An arginine on a loop of the electron transfer flavoprotein small subunit from Eubacteriales stood out at the site examined here. In the starting model, a 112-residue nanobody laid one side chain against it and paired another with its charge. All structures and outcomes described here are computed predictions, and none has been checked by experiment.

Target sequence: MKESLKLVCLVKMVPDMEHFTYDYEKNILVREHAKSVLNPADACALAAALKLKKSCGAEVAVISMGPGSVSKYLEDLIRRGADEAVLITDSMYRGSDTYATARILARTIERCGYDIIFAGTHSMDGDTAHIPCQTAELLGVNVMSNVRKVREDKLSDTHIQVEVAADGQNVELEMRWPAVLAVSSESKYKLPFVRYEDLNKDVSDHITVITNSELEFREDEAGLSGSKTKVIKTYPKKYAARQKVIVGNDDDGIEYVYQFLKEKGYV

Starting nanobody: EVQLVESGGGLVQAGGSLRLSCVASGITSGGWEDAWYRQPPGNERDWVATINGDSTSYADSVKGRFTVSRDNAKNTLYLQMNSLEPEDTATYYCWDSEYMIWGQGTLVTVSS

Computed backbone of the complex, before any changes:
């Protein structure tokens, strides 16, 4: 029996770049010693997951890969309504590129169990825009990017409806879950405040730390070593030839793709 | 107590080059992300470049002109800035993700 949905949210901590204090003695704005904050797009994604949890009684797990110092920030997310958090931290994973990172995330997601995966569309500090797609590919599920709204009232046993931004318009789509939903930082989602009674609550028992002793990657699969040996998996799809003579502006594009495949030996 | 100290800023003419350094005073692993940010006068701090192992990434505005690198033996993060433009004028800060700390900043001024 389906007990409750399992929602997973992938998050990254980034530098807090918006906190200033006014130094009244020097009459200047002073940047405080920066703390990390949740990546804004990931905050929107988690807020969307938490709203879905409130609507349907789902459980929300937060997953992050990084140094041990991330764990305090994950505790804050538990206080905001996440049910559990997983910190992936191992010196072996240092230097992971996006694909190696996605590999580690995907294996962790499989261990945790999942129905719907939430992530931000990009990070403020780099090239994490590929992570949702790469993770979806590794899990064998669909991905939808630029999500602005999740229709909690339209969730079925097999499908979820979302509103996405495309070409200056909002488009409603229905997609099958399990799936990865990459939520836009331009969405209206906001994380809940921490309730007063929860400010000092000890939530450390909701944090699970995972290392390679659990994930069991080989050295060439993770970290710097796993990033330098990018495997380009080139199992060509079985080419079901539907050969037609196409006349028009698209002919140049089709011919280009055909010549590329011919050069690589696929046709 | 880990501290980051940036150096190498100064006044340079447009088209010139500078190399910034960020030295950590404590032991770092060098394997988690390190980054450069910059804050133009009167503006918010913007991301410039990140290094994670051998992987590097750059803001579009500096791609092709700036190069981030790390010397683990010297515990130093570098930013090589070439083809400098007046729009690159800013205070440059390094960031260390392991300890979640900023450096104090080094001012770069690019004159036309």
């Amino acid at each position: 029996m389906k007990e409750s949905l399992k929602l997973v949210c992938l998050v990254k901590m980034v530098p807090d770049m918006e906190h200033f204090t006014y130094d009244y003695e020097k009459n200047i704005l002073v940047r405080e010693h920066a703390k990390s904050v949740l990546n804004p797009a990931d905050a929107c994604a988690l807020a969307a997951a938490l709203k879905l949890k409130k609507s349907c009684g789902a459980e929300v797990a937060v997953i992050s890969m990084g140094p041990g110092s991330v764990s305090k920030y994950l505790e804050d997310l538990i206080r905001r309504g996440a049910d559990e958090a997983v910190l992936i931290t191992d010196s072996m994973y240092r230097g992971s590129d996006t694909y190696a990172t996605a590999r580690i995330l995907a294996r962790t997601i499989e261990r945790c169990g999942y129905d719907i995966i939430f992530a931000g569309t990009h990070s403020m500090d780099g090239d994490t825009a590929h992570i949702p797609c790469q993770t979806a590919e590794l899990l064998g599920v669909n991905v939808m990017s630029n999500v602005r709204k999740v229709r909690e009232d339209k969730l079925s046993d097999t499908h979820i409806q979302v509103e996405v931004a495309a070409d200056g318009q909002n488009v409603e789509l229905e997609m099958r879950w399990p799936a990865v939903l990459a939520v836009s930082s331009e969405s209206k989602y906001k994380l809940p405040f921490v309730r007063y009674e929860d400010l000092n609550k000890d939530v450390s028992d909701h944090i699970t730390v995972i290392t390679n002793s659990e994930l069991e990657f080989r050295e060439d699969e993770a970290g710097l070593s796993g990033s330098k040996t990018k495997v380009i998996k080139t199992y060509p799809k079985k080419y079901a030839a539907r050969q037609k003579v196409i006349v028009g502006n698209d002919d140049d594009g089709i011919e280009y793709v055909y010549q590329f495949l011919k050069e690589k030996g696929y046709v | 107590e880990v501290q980051l100290v940036e150096s190498g800023g100064g006044l340079v003419q447009a088209g010139g080059s500078l190399r910034l350094s960020c030295v950590a005073s404590g032991i770092t692993s060098g394997g988690w992300e390190d980054a450069w940010y910059r804050q133009p006068p009167g503006n918010e701090r913007d991301w410039v470049a990140t290094i994670n192992g051998d992987s590097t990434s750059y803001a579009d505005s500096v791609k092709g002109r700036f190069t981030v690198s790390r010397d683990n033996a010297k515990n130093t993060l570098y930013l090589q800035m070439n083809s400098l433009e007046p729009e690159d004028t800013a205070t440059y800060y390094c960031w260390d993700s392991e300890y979640m700390i900023w450096g104090q900043g080094t001012l770069v001024t690019v004159s036309s």

The arginine was the target's R94, and the nanobody, numbered sequentially along its chain, met it with W32 and E98. The binder's CDR2 region reached the target's G95, S96 and D125 and a helix bearing L224 and K228, while framework residues Y37, R45 and W102 covered the patch around the target's P15 and M17. Each round made one mutation in the best design so far and was judged against that design.

The first round tried T50F in CDR2, where the threonine formed a hydrogen bond to the backbone of the target's D125. By the model, the variant was far less likely to bind, and it had no reliable pose. Phenylalanine lacks the hydroxyl for that bond, and its ring may have been too bulky so near the target's main chain.

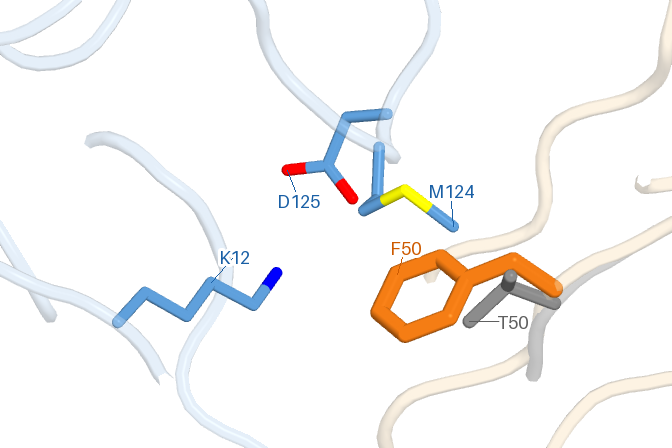
T50F is shown near the target's K12, M124 and D125, with the old side chain gray, the new one orange and target residues blue. Here and below, any dashes link polar atoms that lie close in one sampled model; only those that persist from model to model count as bonds in the text.

Next came D54G, also in CDR2. The aspartate rested against the target's L224 and formed a salt bridge with K228. The modelled interaction got weaker. Glycine only grazed L224 and had no charge to offer K228, so the loss of the ion pair, the packing or both probably accounted for the decline.

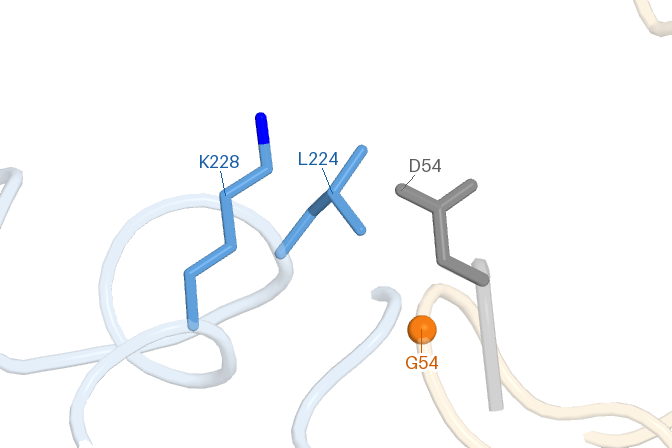
Position 54 carries D54G beside the target's L224 and K228.

W32L changed a CDR1 tryptophan that lay across the target's G66, P67 and R94. This variant was predicted to bind much worse, and the model could not place it with confidence. A broad, flat indole suits glycine backbone, a proline ring and the side of an arginine. Leucine, though hydrophobic, presumably could not span the same surface.

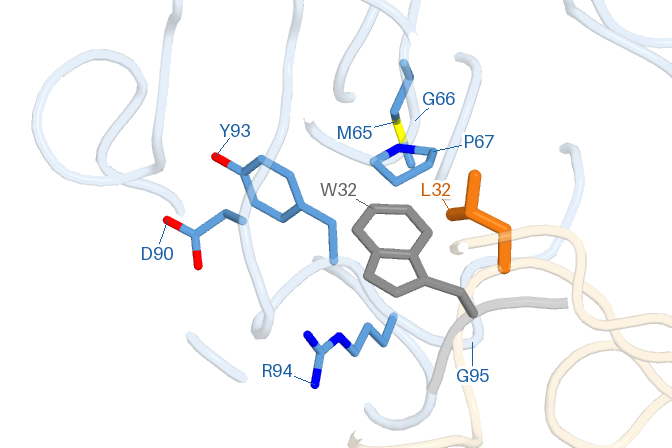
W32L is drawn among target residues including G66, P67 and R94.

In CDR3, S97W replaced a serine that only brushed the target's P67 and S69. The mutation was expected to help, and it was carried forward. The tryptophan pressed against the target's K12, G66 and P67 and made a hydrogen bond to the backbone of M13, suggesting that it filled spare room while satisfying its ring NH. Elsewhere, the binder's E98 settled against P67, its G31 lost a backbone hydrogen bond to the target's G95, and its R45 was no longer close to the like charge of the target's R31.

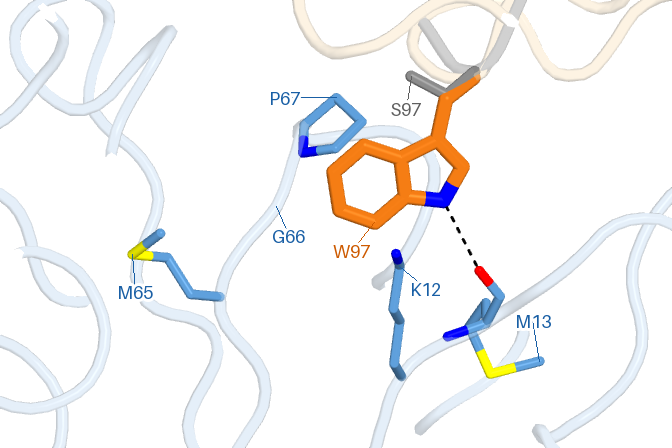
The S97W site is shown with the target's K12, M13, M65, G66 and P67.

With W97 in place, E98Y altered the neighbouring glutamate, which touched the target's P67, shared a backbone hydrogen bond with S69 and formed a salt bridge with R94. The modelled interaction became far weaker, and no dependable pose emerged. Tyrosine removed the negative charge and added bulk, either of which could have been responsible.

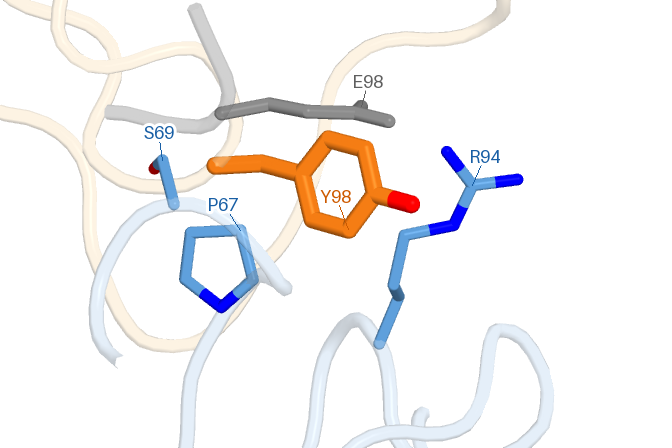
E98Y appears with the target's P67, S69 and R94.

G53T added a side chain in CDR2, where glycine made only glancing contact with the target's G95 and L224. Predicted binding fell sharply, leaving the pose uncertain. Such light contacts explained little. There may have been no room for a side chain, or the loop may have needed a backbone shape that glycine adopts most easily.

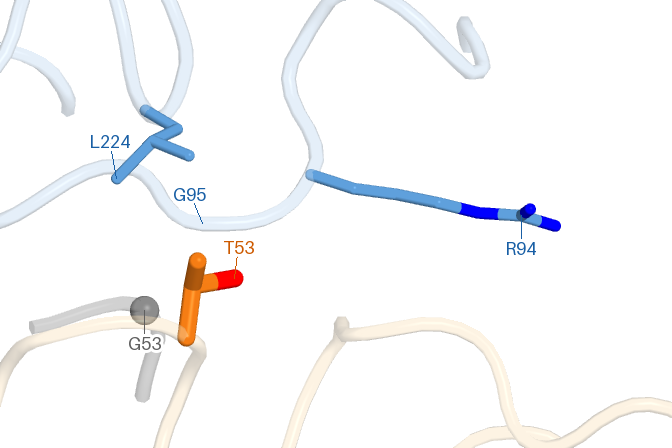
G53T is pictured near the target's R94, G95 and L224.

One position earlier, N52Y replaced an asparagine that sat against the target's G95 and made a hydrogen bond to the backbone of S96. The model rated this variant much less likely to bind. Tyrosine lay against the target's D97 and T98 instead, and the binder's M100 lost touch with the target's S69. The new packing apparently could not replace the close fit of a small amide against the main chain.

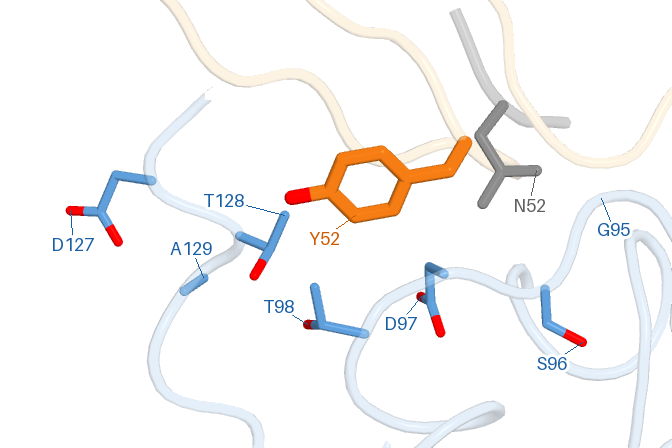
N52Y is shown with target residues including G95, S96, D97 and T98.

E98G returned to the CDR3 glutamate and its contacts with the target's P67, S69 and R94. It was expected to hurt severely, and the complex could not be modelled with confidence. Since both a large replacement and a minimal one had fared badly, bulk alone was an unlikely explanation. Both removed the carboxylate, although they could also have disturbed the loop in different ways.

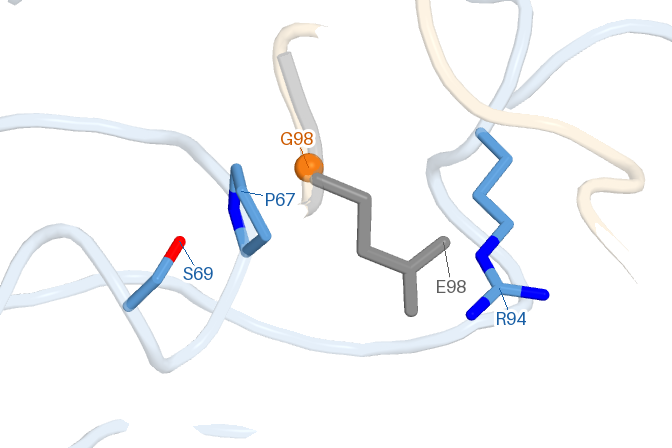
The E98G variant is laid onto the earlier design's pose, beside the target's P67, S69 and R94.

The following round tested S55K, at a CDR2 serine that just reached the target's D97. The variant was predicted to bind far worse. Yet the lysine formed a salt bridge with the target's D127 and leaned on T98, while the binder's M100 exchanged contact with the target's S69 for contact with M13. The contacts did not clearly explain the loss, though the distant change hinted that accommodating lysine had shifted the binder.

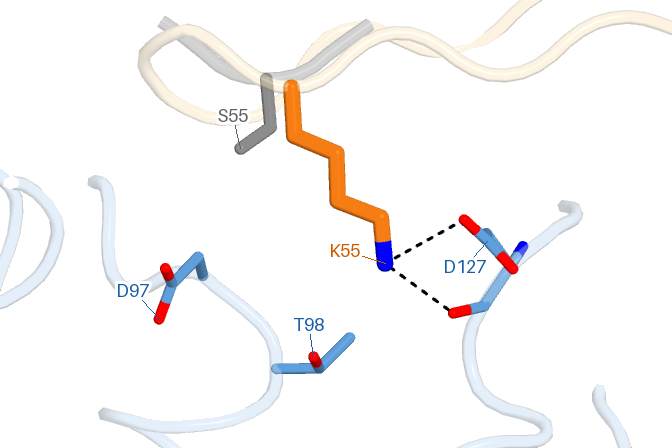
S55K is drawn with the target's D97, T98 and D127.

Y99H changed a CDR3 tyrosine that had no stable contact with the target. The modelled interaction got stronger, and the design with both W97 and H99 became the best so far. Histidine made no lasting contact either, so the interface offered no direct explanation. An effect on the shape of CDR3, between the contact residues E98 and M100, was one possibility.

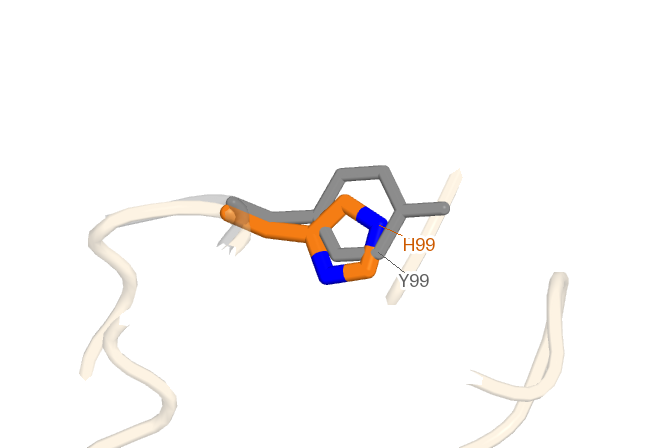
Y99H is shown with no target residue close enough to be drawn.

G53Q revisited the CDR2 glycine that skimmed the target's G95 and L224. By the model, binding became far less likely, and again no trustworthy pose was found. Flexible glutamine had joined branched threonine in faring poorly, which supported the inference that this position needed glycine's small size or backbone freedom.

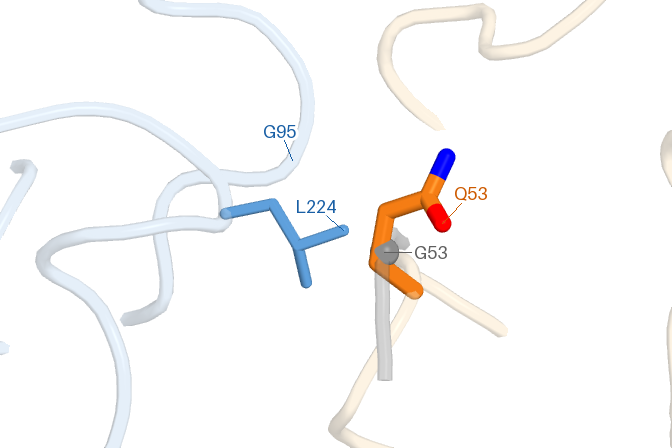
G53Q appears next to the target's G95 and L224.

In CDR1, G30S replaced a glycine at the fringe of the target's R94. Predicted binding was essentially unchanged, and the mutation was not kept. Serine touched R94 just as lightly, so this position seemed to tolerate a small side chain without gaining from it.

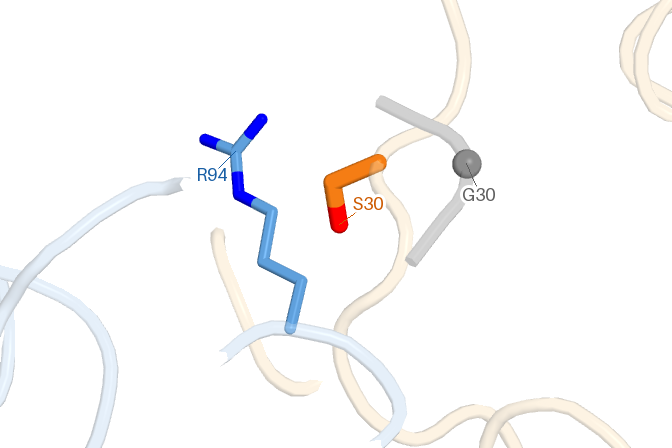
G30S is pictured beside the target's R94.

Next door, S29F changed a CDR1 serine with no persistent target contact. The variant was predicted to bind better, and F29 joined W97 and H99 in the best design so far. The phenylalanine likewise made no regular contact with the target. It may have helped organize the loop that presents W32, but the contacts could not establish this.

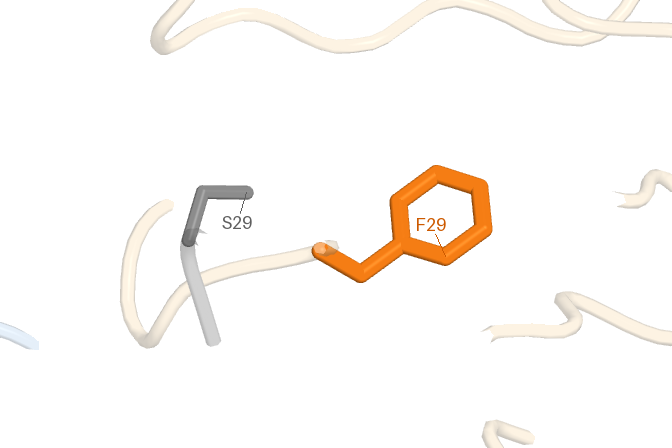
S29F is shown without target residues, since none lies near enough to be drawn.

N52Q lengthened the CDR2 asparagine that lay against the target's G95 and bonded to the backbone of S96. This was expected to hurt. Glutamine preserved the hydrogen bond but gave up the packing on G95. Together with the larger penalty for tyrosine, this suggested that the position called for both a polar group and a short reach.

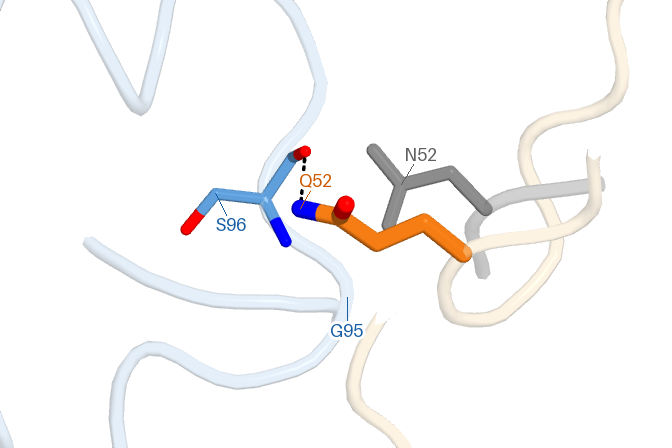
N52Q is drawn with the target's G95 and S96.

W95L reduced a CDR3 tryptophan resting on the target's P15. The result was a weaker modelled interaction. Leucine still reached P15, while the binder's M100 gained contact with the target's V14 and P15 and lost it with S36. An aromatic face probably suited the proline better, and it may also have helped hold M100 in position.

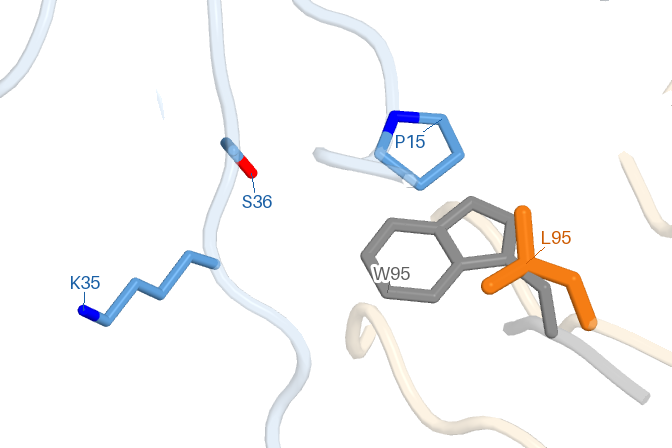
W95L is shown near the target's P15, K35 and S36.

M100D put a charge in place of the CDR3 methionine, which nestled among the target's S36 and the helix residues S69, V70 and Y73. The variant was predicted to bind much worse. Aspartate formed hydrogen bonds to S36 and Y73, and the binder's W102 traded contact with the target's M17 for A34. Those bonds probably could not repay the lost nonpolar packing and the cost of drawing a carboxylate away from water.

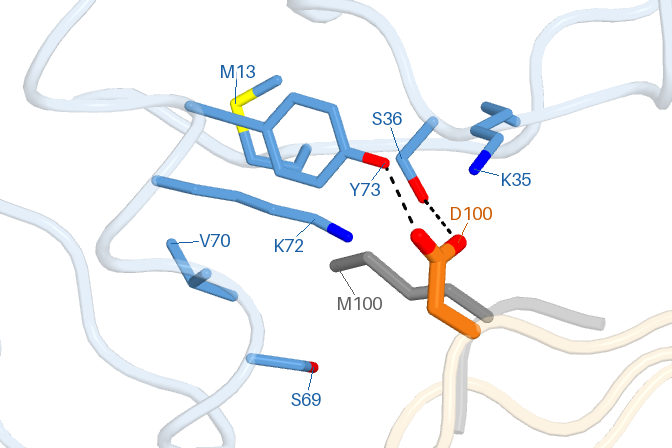
M100D appears among target residues including S36, S69, V70 and Y73.

The best design overall was S29F/S97W/Y99H, which the model placed with confidence and judged far more likely to bind than the starting nanobody. Of its mutations, only S97W made steady contact with the target. In this model W32 also reached the target's M65, and E98 kept its contacts with P67 and S69 but no longer showed the salt bridge to R94, so that ion pair could not be assumed to explain the preference for glutamate.

Final nanobody: EVQLVESGGGLVQAGGSLRLSCVASGITFGGWEDAWYRQPPGNERDWVATINGDSTSYADSVKGRFTVSRDNAKNTLYLQMNSLEPEDTATYYCWDWEHMIWGQGTLVTVSS

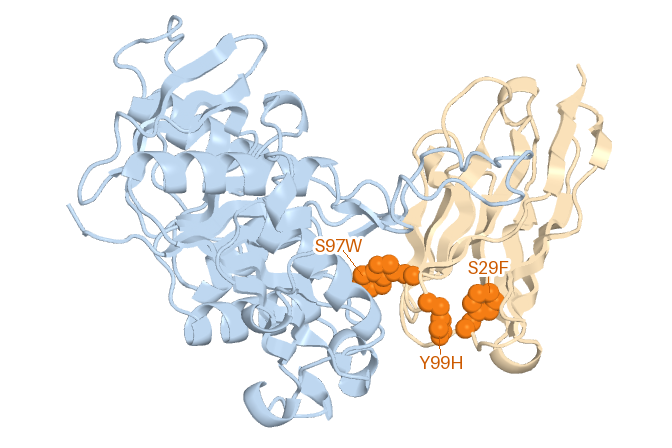
The whole final complex is shown with the target pale blue, the binder pale orange and the side chains that differ from the start as orange spheres.

Against this target, the predictions favored broad aromatic side chains over the prolines: binder W32 and W97 around the target's G66 and P67, and W95 on P15. They favored methionine at binder position 100 beside the target's V70 and Y73, glutamate at 98 near P67 and S69, and aspartate at 54 facing L224 and K228. In CDR2 they preferred compact residues, with T50 and N52 bonding to the backbone of the target's D125 and S96, and glycine at 53. F29 and H99 were favored for reasons the contacts did not reveal. The binder's framework contacts and its E33 salt bridge to the target's K12 persisted but were never tested. The changes to avoid, by the model, were enlarging positions 50, 52, 53 or 55, shrinking W32 or W95 to leucine, removing the acids at 54 or 98, and trading the packing of M100 for a negative charge.